# A nanobody against a nucleoside 2-deoxyribosyltransferase-like protein

The starting design is a 124-residue nanobody that sits with its CDR2 and CDR3 loops against a nucleoside 2-deoxyribosyltransferase-like protein from Coleophoma. Every structure and binding outcome here is computed; none has been measured.

Target sequence: MATSNFTIITATARAPIIQPSIFLAGAISGSWHKDLTNRLSHLPVTILNPLRTDWEAIGEEDIANPEFRKQTEWEMDMQAAADLVVIYFAPEKQAPVSLLELGVCAASRKGTAKEVVICCPKGYWKRGNVQMVCEQFRIKVTEDLEEFFQVVEERMRLLCEK

Starting nanobody: QVQLQESGGGLVQAGGSLRLSCAASEHSSGINLLGWFRQAPGKEREFVAAIVKSIDFTYYADSVKGRFTISRDNAKRTQYLQMSSLKPEDTAVYYCAAGEETTINNGEEGYDYWGQGTQVTVSS

The predicted pose of the binder on its target:
């Protein structure tokens, strides 16, 4: 009956999202976006990936910049649409936008089926704040990338079964 | 219109290697999706490998994972499929493809341009 496909939607495409879907939030650091995507590539899931190799082409990060608006509006819309939002807090990055995204996701998921999973290793400069927010909002926090990938894969597998 | 030209096909013994090339006739700033497909006699064309340029991501069919590598050289407007540990079941006509799509899956949807194909034959 249904052909289930692994799908990746990148910024700023607005293709129909075949559920279940996952949004990859968090700082550009190492290869974690690629690694997680590869880990999930055997499942019939949709990856919503905001990563771009042409960031310089966007220009100024200002509300008046149409390209910046298009990117950020896409990111917010996809985070709202996703069944699972994941955020990686790379220890070597300050990632202030990721902190903002955590706050929005934590608050907006109340009373919904939306899932959020965080990876926040030792060394992240605001780790304590991330831990406290996640405890308050009952959000799963992992401490290294392998644990993170295992938890995320299991969550997505369970979502595929629904 | 972008035209794609494959080369590098041929006859090879099982266990051997081949490198396929696919040259584009001109630059297209809109091309984001690069791919390879193959069609064995009497079978449907199937996905082999793809690159999503905007996120620098490569994706492989399970049947070739670990044996094939897709790559590109933007300066030469060329994409490659390096095939290793070849098996008789890899025998097929191999097609390169390209598209402007920012969404990838293992189907042919999203590929706007196709090459004519190059024969790869793996003898047992």
């Amino acid at each position: 009956m249904a052909t289930s496909n692994f799908t990746i939607i990148t910024a700023t495409a607005r293709a129909p999202i075949i559920q279940p879907s996952i949004f990859l939030a968090g700082a550009i650091s190492g290869s974690w976006h690629k690694d997680l995507t590869n880990r999930l590539s055997h499942l019939p899931v949709t990856i919503l990936n905001p990563l771009r190799t042409d960031w310089e082409a966007i220009g100024e990060e200002d509300i008046a910049n149409p390209e910046f608006r298009k990117q950020t509006e896409w990111e917010m819309d996809m985070q709202a649409a996703a069944d699972l939002v994941v955020i990686y807090f790379a220890p070597e990055k300050q990632a202030p936008v990721s902190l903002l995204e955590l706050g929005v996701c934590a608050a907006s998921r109340k009373g919904t089926a939306k899932e959020v999973v965080i990876c926040c290793p030792k060394g992240y400069w605001k780790r304590g704040n991330v831990q406290m927010v996640c405890e308050q909002f009952r959000i799963k926090v992992t401490e290294d990338l392998e644990e993170f990938f295992q938890v995320v894969e299991e969550r997505m597998r369970l979502l595929c079964e629904k | 219109q972008v035209q794609l030209q494959e080369s590098g096909g041929g006859l090879v013994q099982a266990g051997g290697s081949l490198r396929l090339s696919c040259a584009a006739s001109e630059h297209s700033s809109g091309i984001n999706l690069l791919g390879w497909f193959r069609q064995a006699p009497g079978k449907e064309r199937e996905f082999v490998a793809a690159i999503v340029k905007s996120i620098d991501f490569t994706y492989y069919a399970d049947s070739v994972k670990g044996r094939f590598t897709i790559s590109r050289d933007n300066a030469k407007r060329t994409q490659y499929l390096q095939m290793s540990s070849l098996k008789p079941e890899d025998t097929a006509v191999y097609y390169c493809a390209a598209g402007e799509e920012t969404t990838i899956n293992n189907g042919e949807e999203g590929y706007d341009y196709w090459g004519q194909g190059t024969q790869v034959t793996v003898s047992s």

Residues are numbered sequentially along each chain, not by an antibody scheme. CDR2 lies across the target helix bearing Lys34, Thr37, Asn38 and Ser41, and reaches the loop around target Thr53. CDR3 follows a target strand, making backbone hydrogen bonds with its Ile8 and Thr10.

Each round alters the nanobody and is compared with the incumbent, the best design so far.

## CDR2 and the neighbouring CDR3

Round 1 tries I55S+T102L+N105E. Ile55 packs against target Thr10, Asn49 and Leu51, Thr102 hydrogen-bonds to target Thr10, and Asn105 grazes target Phe6 and Thr7. The variant ranks far lower, with no reliable pose. Losing isoleucine's nonpolar bulk may matter, but the three effects cannot be separated.

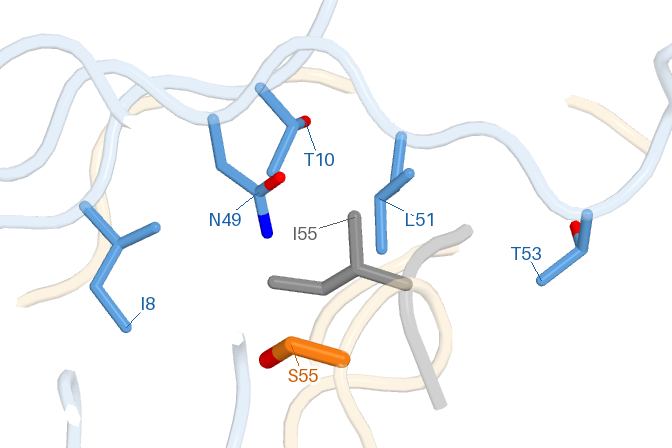
I55S near target Thr10, Asn49 and Leu51, with the old side chain gray, the new one orange and target residues blue. In every panel, a dashed line is a polar contact in that particular model; some don't hold up in repeat predictions, and the text doesn't count them.

Round 2 combines S54D+D56Y+F57N. Ser54 hydrogen-bonds with target Thr53, Asp56 forms a salt bridge with target Lys34, and Phe57 rests on target Ile8, Lys34, Thr37 and Asn38. Predicted affinity falls sharply, and the pose becomes uncertain. Removing a charge pair and an aromatic ring together is a plausible cause.

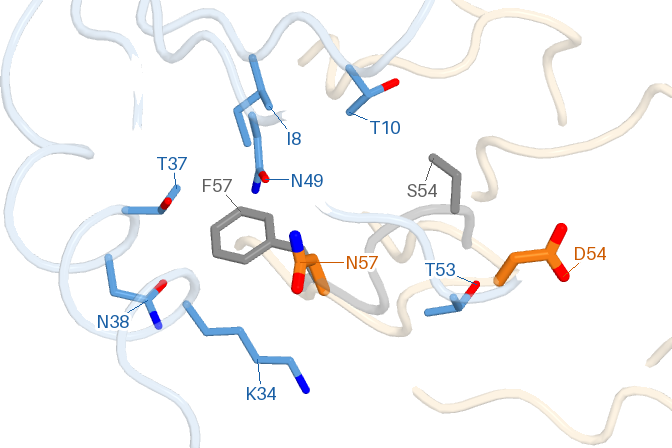
F57N and S54D laid onto the earlier pose, near target Ile8, Thr37, Asn38 and Thr53.

In round 3, K53R replaces a lysine that only brushes target Thr53. The substitution is predicted to be neutral and is not kept. Arginine retains both the positive charge and the marginal contact.

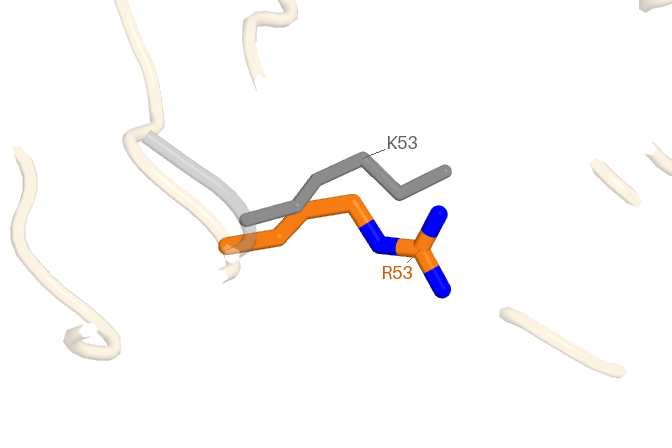
K53R, with no target residue close enough to draw.

Round 4 makes F57L alone, changing the ring that spans target Ile8 and the helix. This design is predicted to bind worse and cannot be placed with confidence. Leucine is still hydrophobic, so the site probably needs phenylalanine's broad, flat surface.

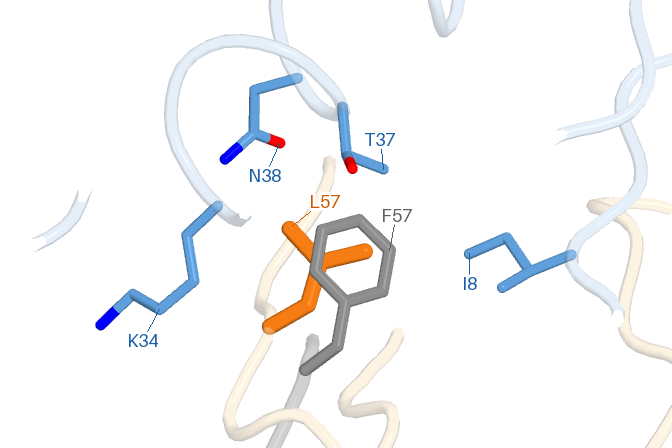
F57L beside target Ile8, Lys34, Thr37 and Asn38.

N105K, in round 5, replaces the asparagine at the edge of target Phe6 and Thr7. It ranks lower, without a dependable pose. A charged side chain may suit this partly aromatic patch poorly.

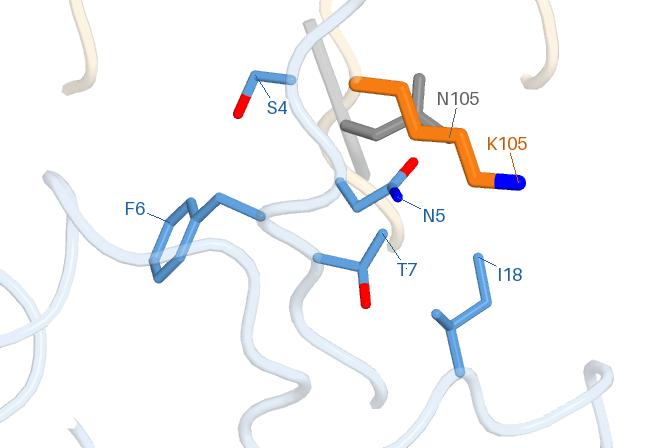
N105K near target Ser4, Phe6 and Thr7.

Round 6 brings I55L+D56I+T103E. Ile55 lies against target Thr10, Asn49 and Leu51, Asp56 pairs with target Lys34, and Thr103 skims target Thr7 to Ile9, Ala13 and Ala15. The combination is predicted to be strongly deleterious, and no convincing complex emerges. The salt bridge is forfeited again, though reshaping position 55 or adding charge at 103 could also contribute.

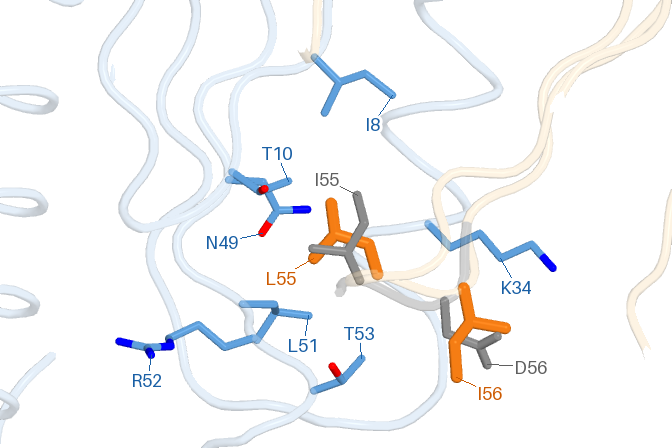
I55L and D56I near target Lys34, Asn49 and Leu51.

Round 7 tests S54P+F57S+N106G, altering the serine bonded to target Thr53, the ring on the target helix, and an asparagine that grazes target Phe6. Predicted affinity drops steeply, leaving the pose unresolved. Proline has no backbone NH to donate and serine cannot cover a ring's footprint, so either could be responsible.

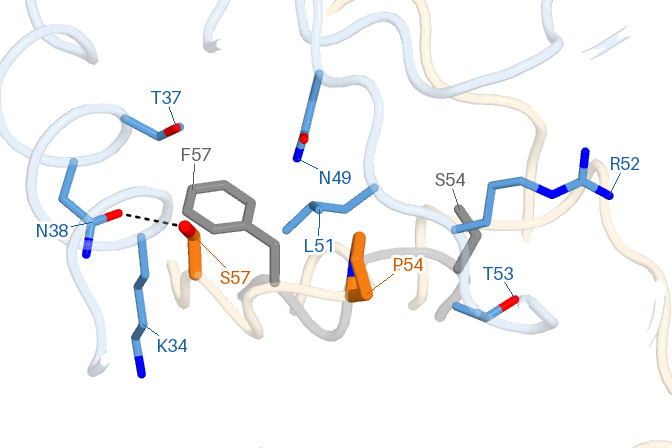
F57S and S54P near target Thr37, Asn38 and Thr53.

In round 8, S54Q+I55T+N106Y changes the serine at target Thr53, the isoleucine on target Leu51 and the asparagine near target Phe6. The result ranks far lower and has no trustworthy placement. Glutamine may crowd the target loop while threonine offers less nonpolar surface. The starting design remains the incumbent.

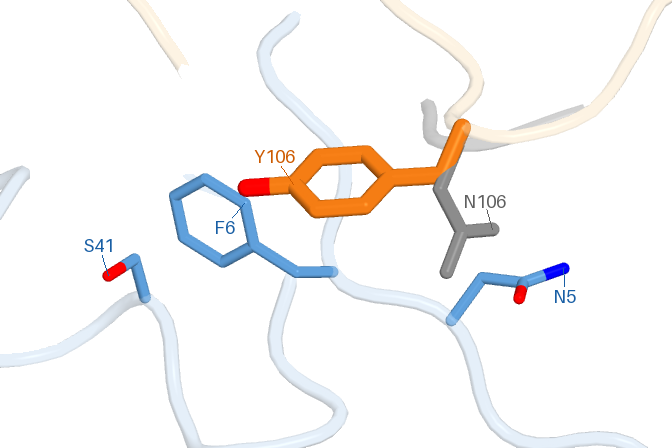
N106Y laid onto the earlier pose, near target Asn5, Phe6 and Ser41.

## CDR3 along the target strand

Round 9 makes T102N, where threonine pairs with target Thr10 backbone to backbone. Predicted affinity is essentially unchanged, and the incumbent stays. Asparagine keeps the pairing and adds a hydrogen bond to the backbone of target Ala11, which may merely replace a bond to water.

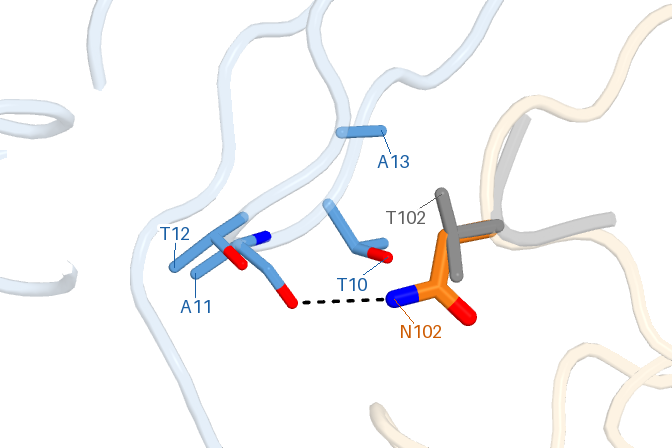
T102N beside target Thr10, Ala11 and Ala13.

Round 10 changes that same threonine facing target Thr10 with T102V. The variant is predicted to bind better and becomes the incumbent. Val102 only lightly touches target Ile8, Thr10 and Ala13, and the backbone pairing disappears. Elsewhere, nanobody Ser29 and Asn32 reach target Thr53. Ser54 trades its backbone pairing there for a hydrogen bond to target Asn49, while Ile55 leaves target Thr10 and Asn49. Valine has threonine's branched shape without the hydroxyl and may let the loops resettle, but these mixed changes do not clearly explain the gain.

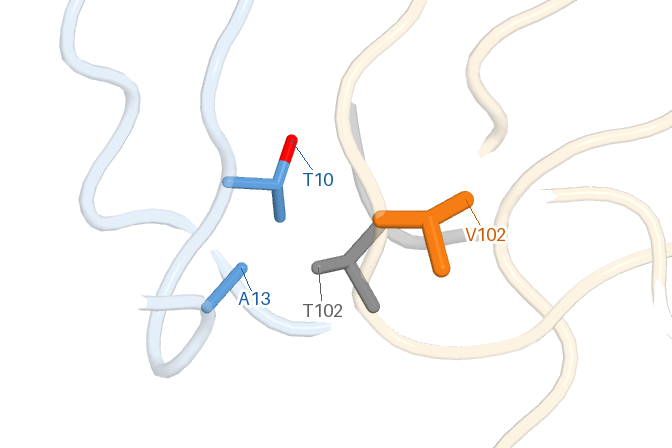
T102V beside target Thr10 and Ala13.

Round 11 joins K53R+N105I+G107S. Lys53 barely reaches target Thr53, Asn105 skims target Ser4, Phe6 and Thr7, and Gly107 has no steady contact. Predicted affinity rises greatly, and all three are carried forward. Ile105 packs on target Phe6 and makes a backbone hydrogen bond to target Thr7, Arg53 packs on target Thr53, and Ser107 stays clear. Val102 regains its backbone pairing and nanobody Asn32 bonds to target Thr10, although Ser54 loses target Asn49 and Ile55 loses target His33. A hydrophobic partner for Phe6 is an attractive explanation, especially as K53R alone was neutral earlier, but N105I is not tested by itself.

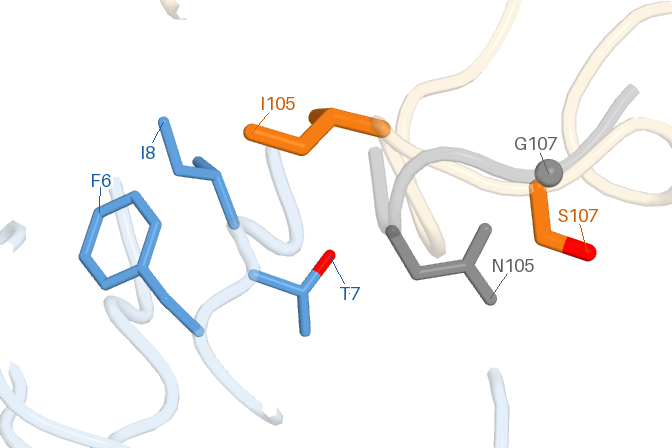
N105I and G107S, with target Phe6, Thr7 and Ile8.

## CDR1 beside the interface

Round 12 tries L34M at a leucine with no steady target contact. The design is predicted to bind much worse. Methionine makes no contact either, but nanobody Ile55 loses its packing on target Thr37. Leu34 may support the binding loops from within, though the contacts alone do not explain so large a drop.

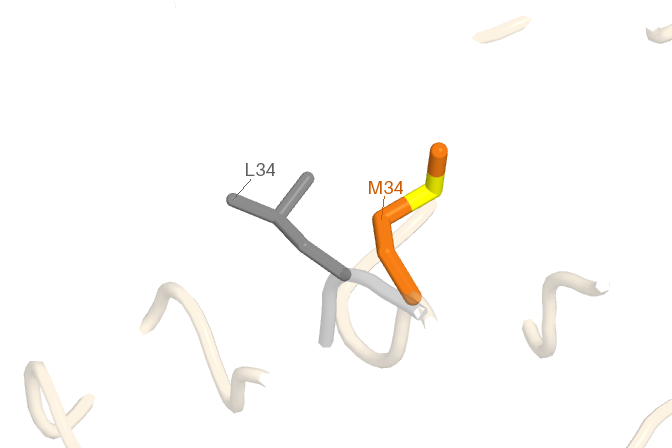
L34M, with no target residue near enough to show.

In round 13, N32A shortens an asparagine that hydrogen-bonds to target Thr10 and packs on target Thr53. It ranks higher and is adopted. Ala32 has no steady contact, but Ser54 recovers its bond to target Asn49 and packs on target Thr53, while Ile55 returns to target His33. The smaller residue seems to make room for CDR2 to seat itself.

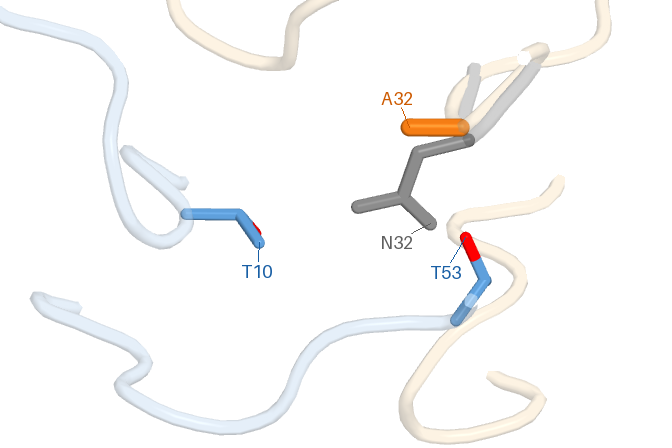
N32A near target Thr10 and Thr53.

## CDR2 and the rim near Phe6

Round 14 makes R53H, at an arginine that now only brushes target Thr53. This is predicted to be deleterious. His53 packs on Thr53, but Ser54 stops doing so, suggesting that the ring displaces a more useful contact.

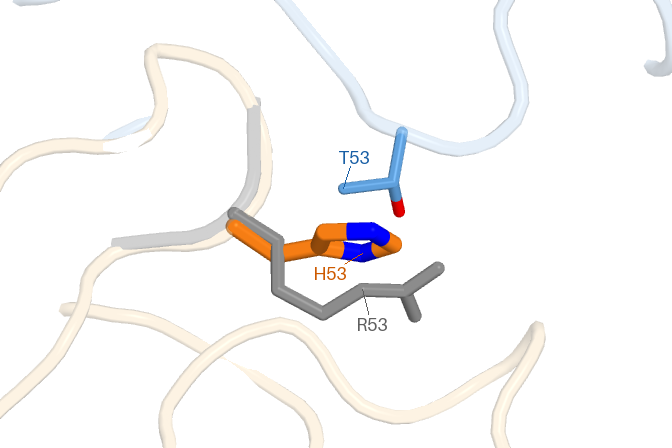
R53H beside target Thr53.

Round 15 tests S54Q alone. Ser54 hydrogen-bonds to target Asn49 and the backbone of target Leu51, nestling against that loop through Thr53. The variant ranks far lower. Gln54 bonds to the backbones of target Ala11, Leu51 and Thr53 but loses Asn49. Despite some new contacts nearby, nanobody Val52 leaves target Ile8, and Ile55 leaves target His33 and Thr37. The longer side chain probably levers CDR2 out of position.

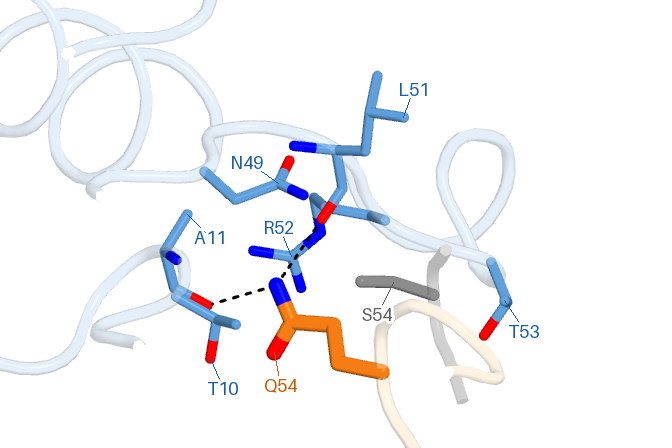
S54Q among target Ala11, Asn49, Leu51 and Thr53.

Y59D, in round 16, replaces a tyrosine lying on target Phe6 and Ser41. Predicted affinity falls. Asp59 makes no steady contact, and Ser54 no longer packs on target Thr53. A short, charged side chain apparently cannot replace the aromatic cover.

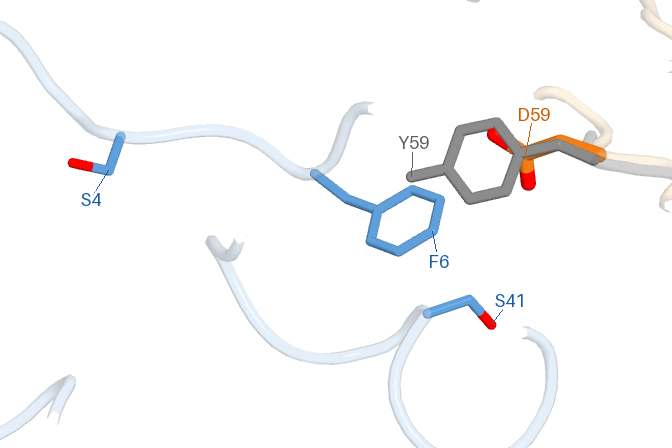
Y59D near target Ser4, Phe6 and Ser41.

Round 17 tries N106V, where asparagine grazes target Ser4 and Phe6. It ranks about level with the incumbent and is not kept. Val106 makes no steady contact, and Ile105 loses its bond to target Thr7 with little apparent cost.

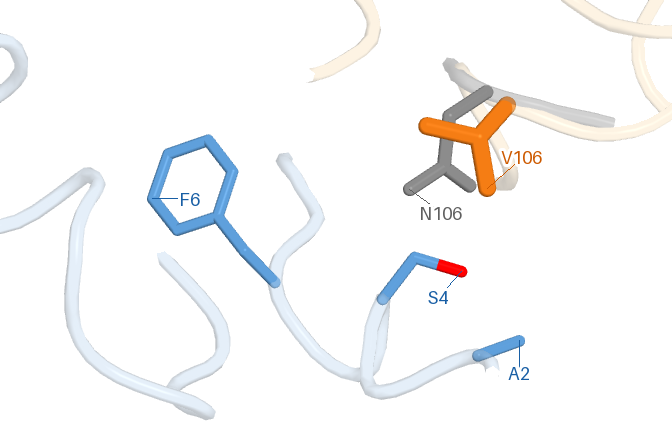
N106V near target Ala2, Ser4 and Phe6.

## The whole interface

The best design is that of round 13, carrying N32A+K53R+T102V+N105I+G107S. It ranks far higher than the start, and its interface is predicted with confidence.

Final nanobody: QVQLQESGGGLVQAGGSLRLSCAASEHSSGIALLGWFRQAPGKEREFVAAIVRSIDFTYYADSVKGRFTISRDNAKRTQYLQMSSLKPEDTAVYYCAAGEEVTIINSEEGYDYWGQGTQVTVSS

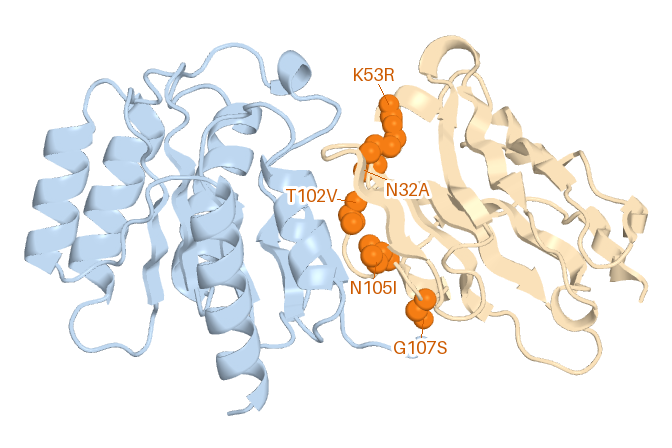
The final complex, with the target pale blue, the nanobody pale orange and side chains that differ from the start as orange spheres.

The predictions favor a binder that covers target Phe6, Ile8 and the adjacent helix with nonpolar and aromatic side chains. Phe57 spans all three, Tyr59 and Ile105 pack on target Phe6, Val52 meets target Ile8, and Ile55 lies against target His33, Thr37 and Leu51. Along the target strand, Val102 packs on Ile8 and Thr10, with backbone hydrogen bonds from nanobody positions 102, 103 and 105 securing CDR3.

The polar anchors are a small serine at 54, bonded to target Asn49 and Leu51, and Asp56 opposite target Lys34, although Asp56 is only ever changed alongside other residues. Away from the main contacts, the predictions favor a small residue at 32 and leucine at 34.

They disfavor shrinking the aromatics at 57 or 59, glutamine at 54, histidine at 53, lysine at 105 and methionine at 34. An added contact is not enough in itself: it appears worthwhile only if CDR2 stays well seated.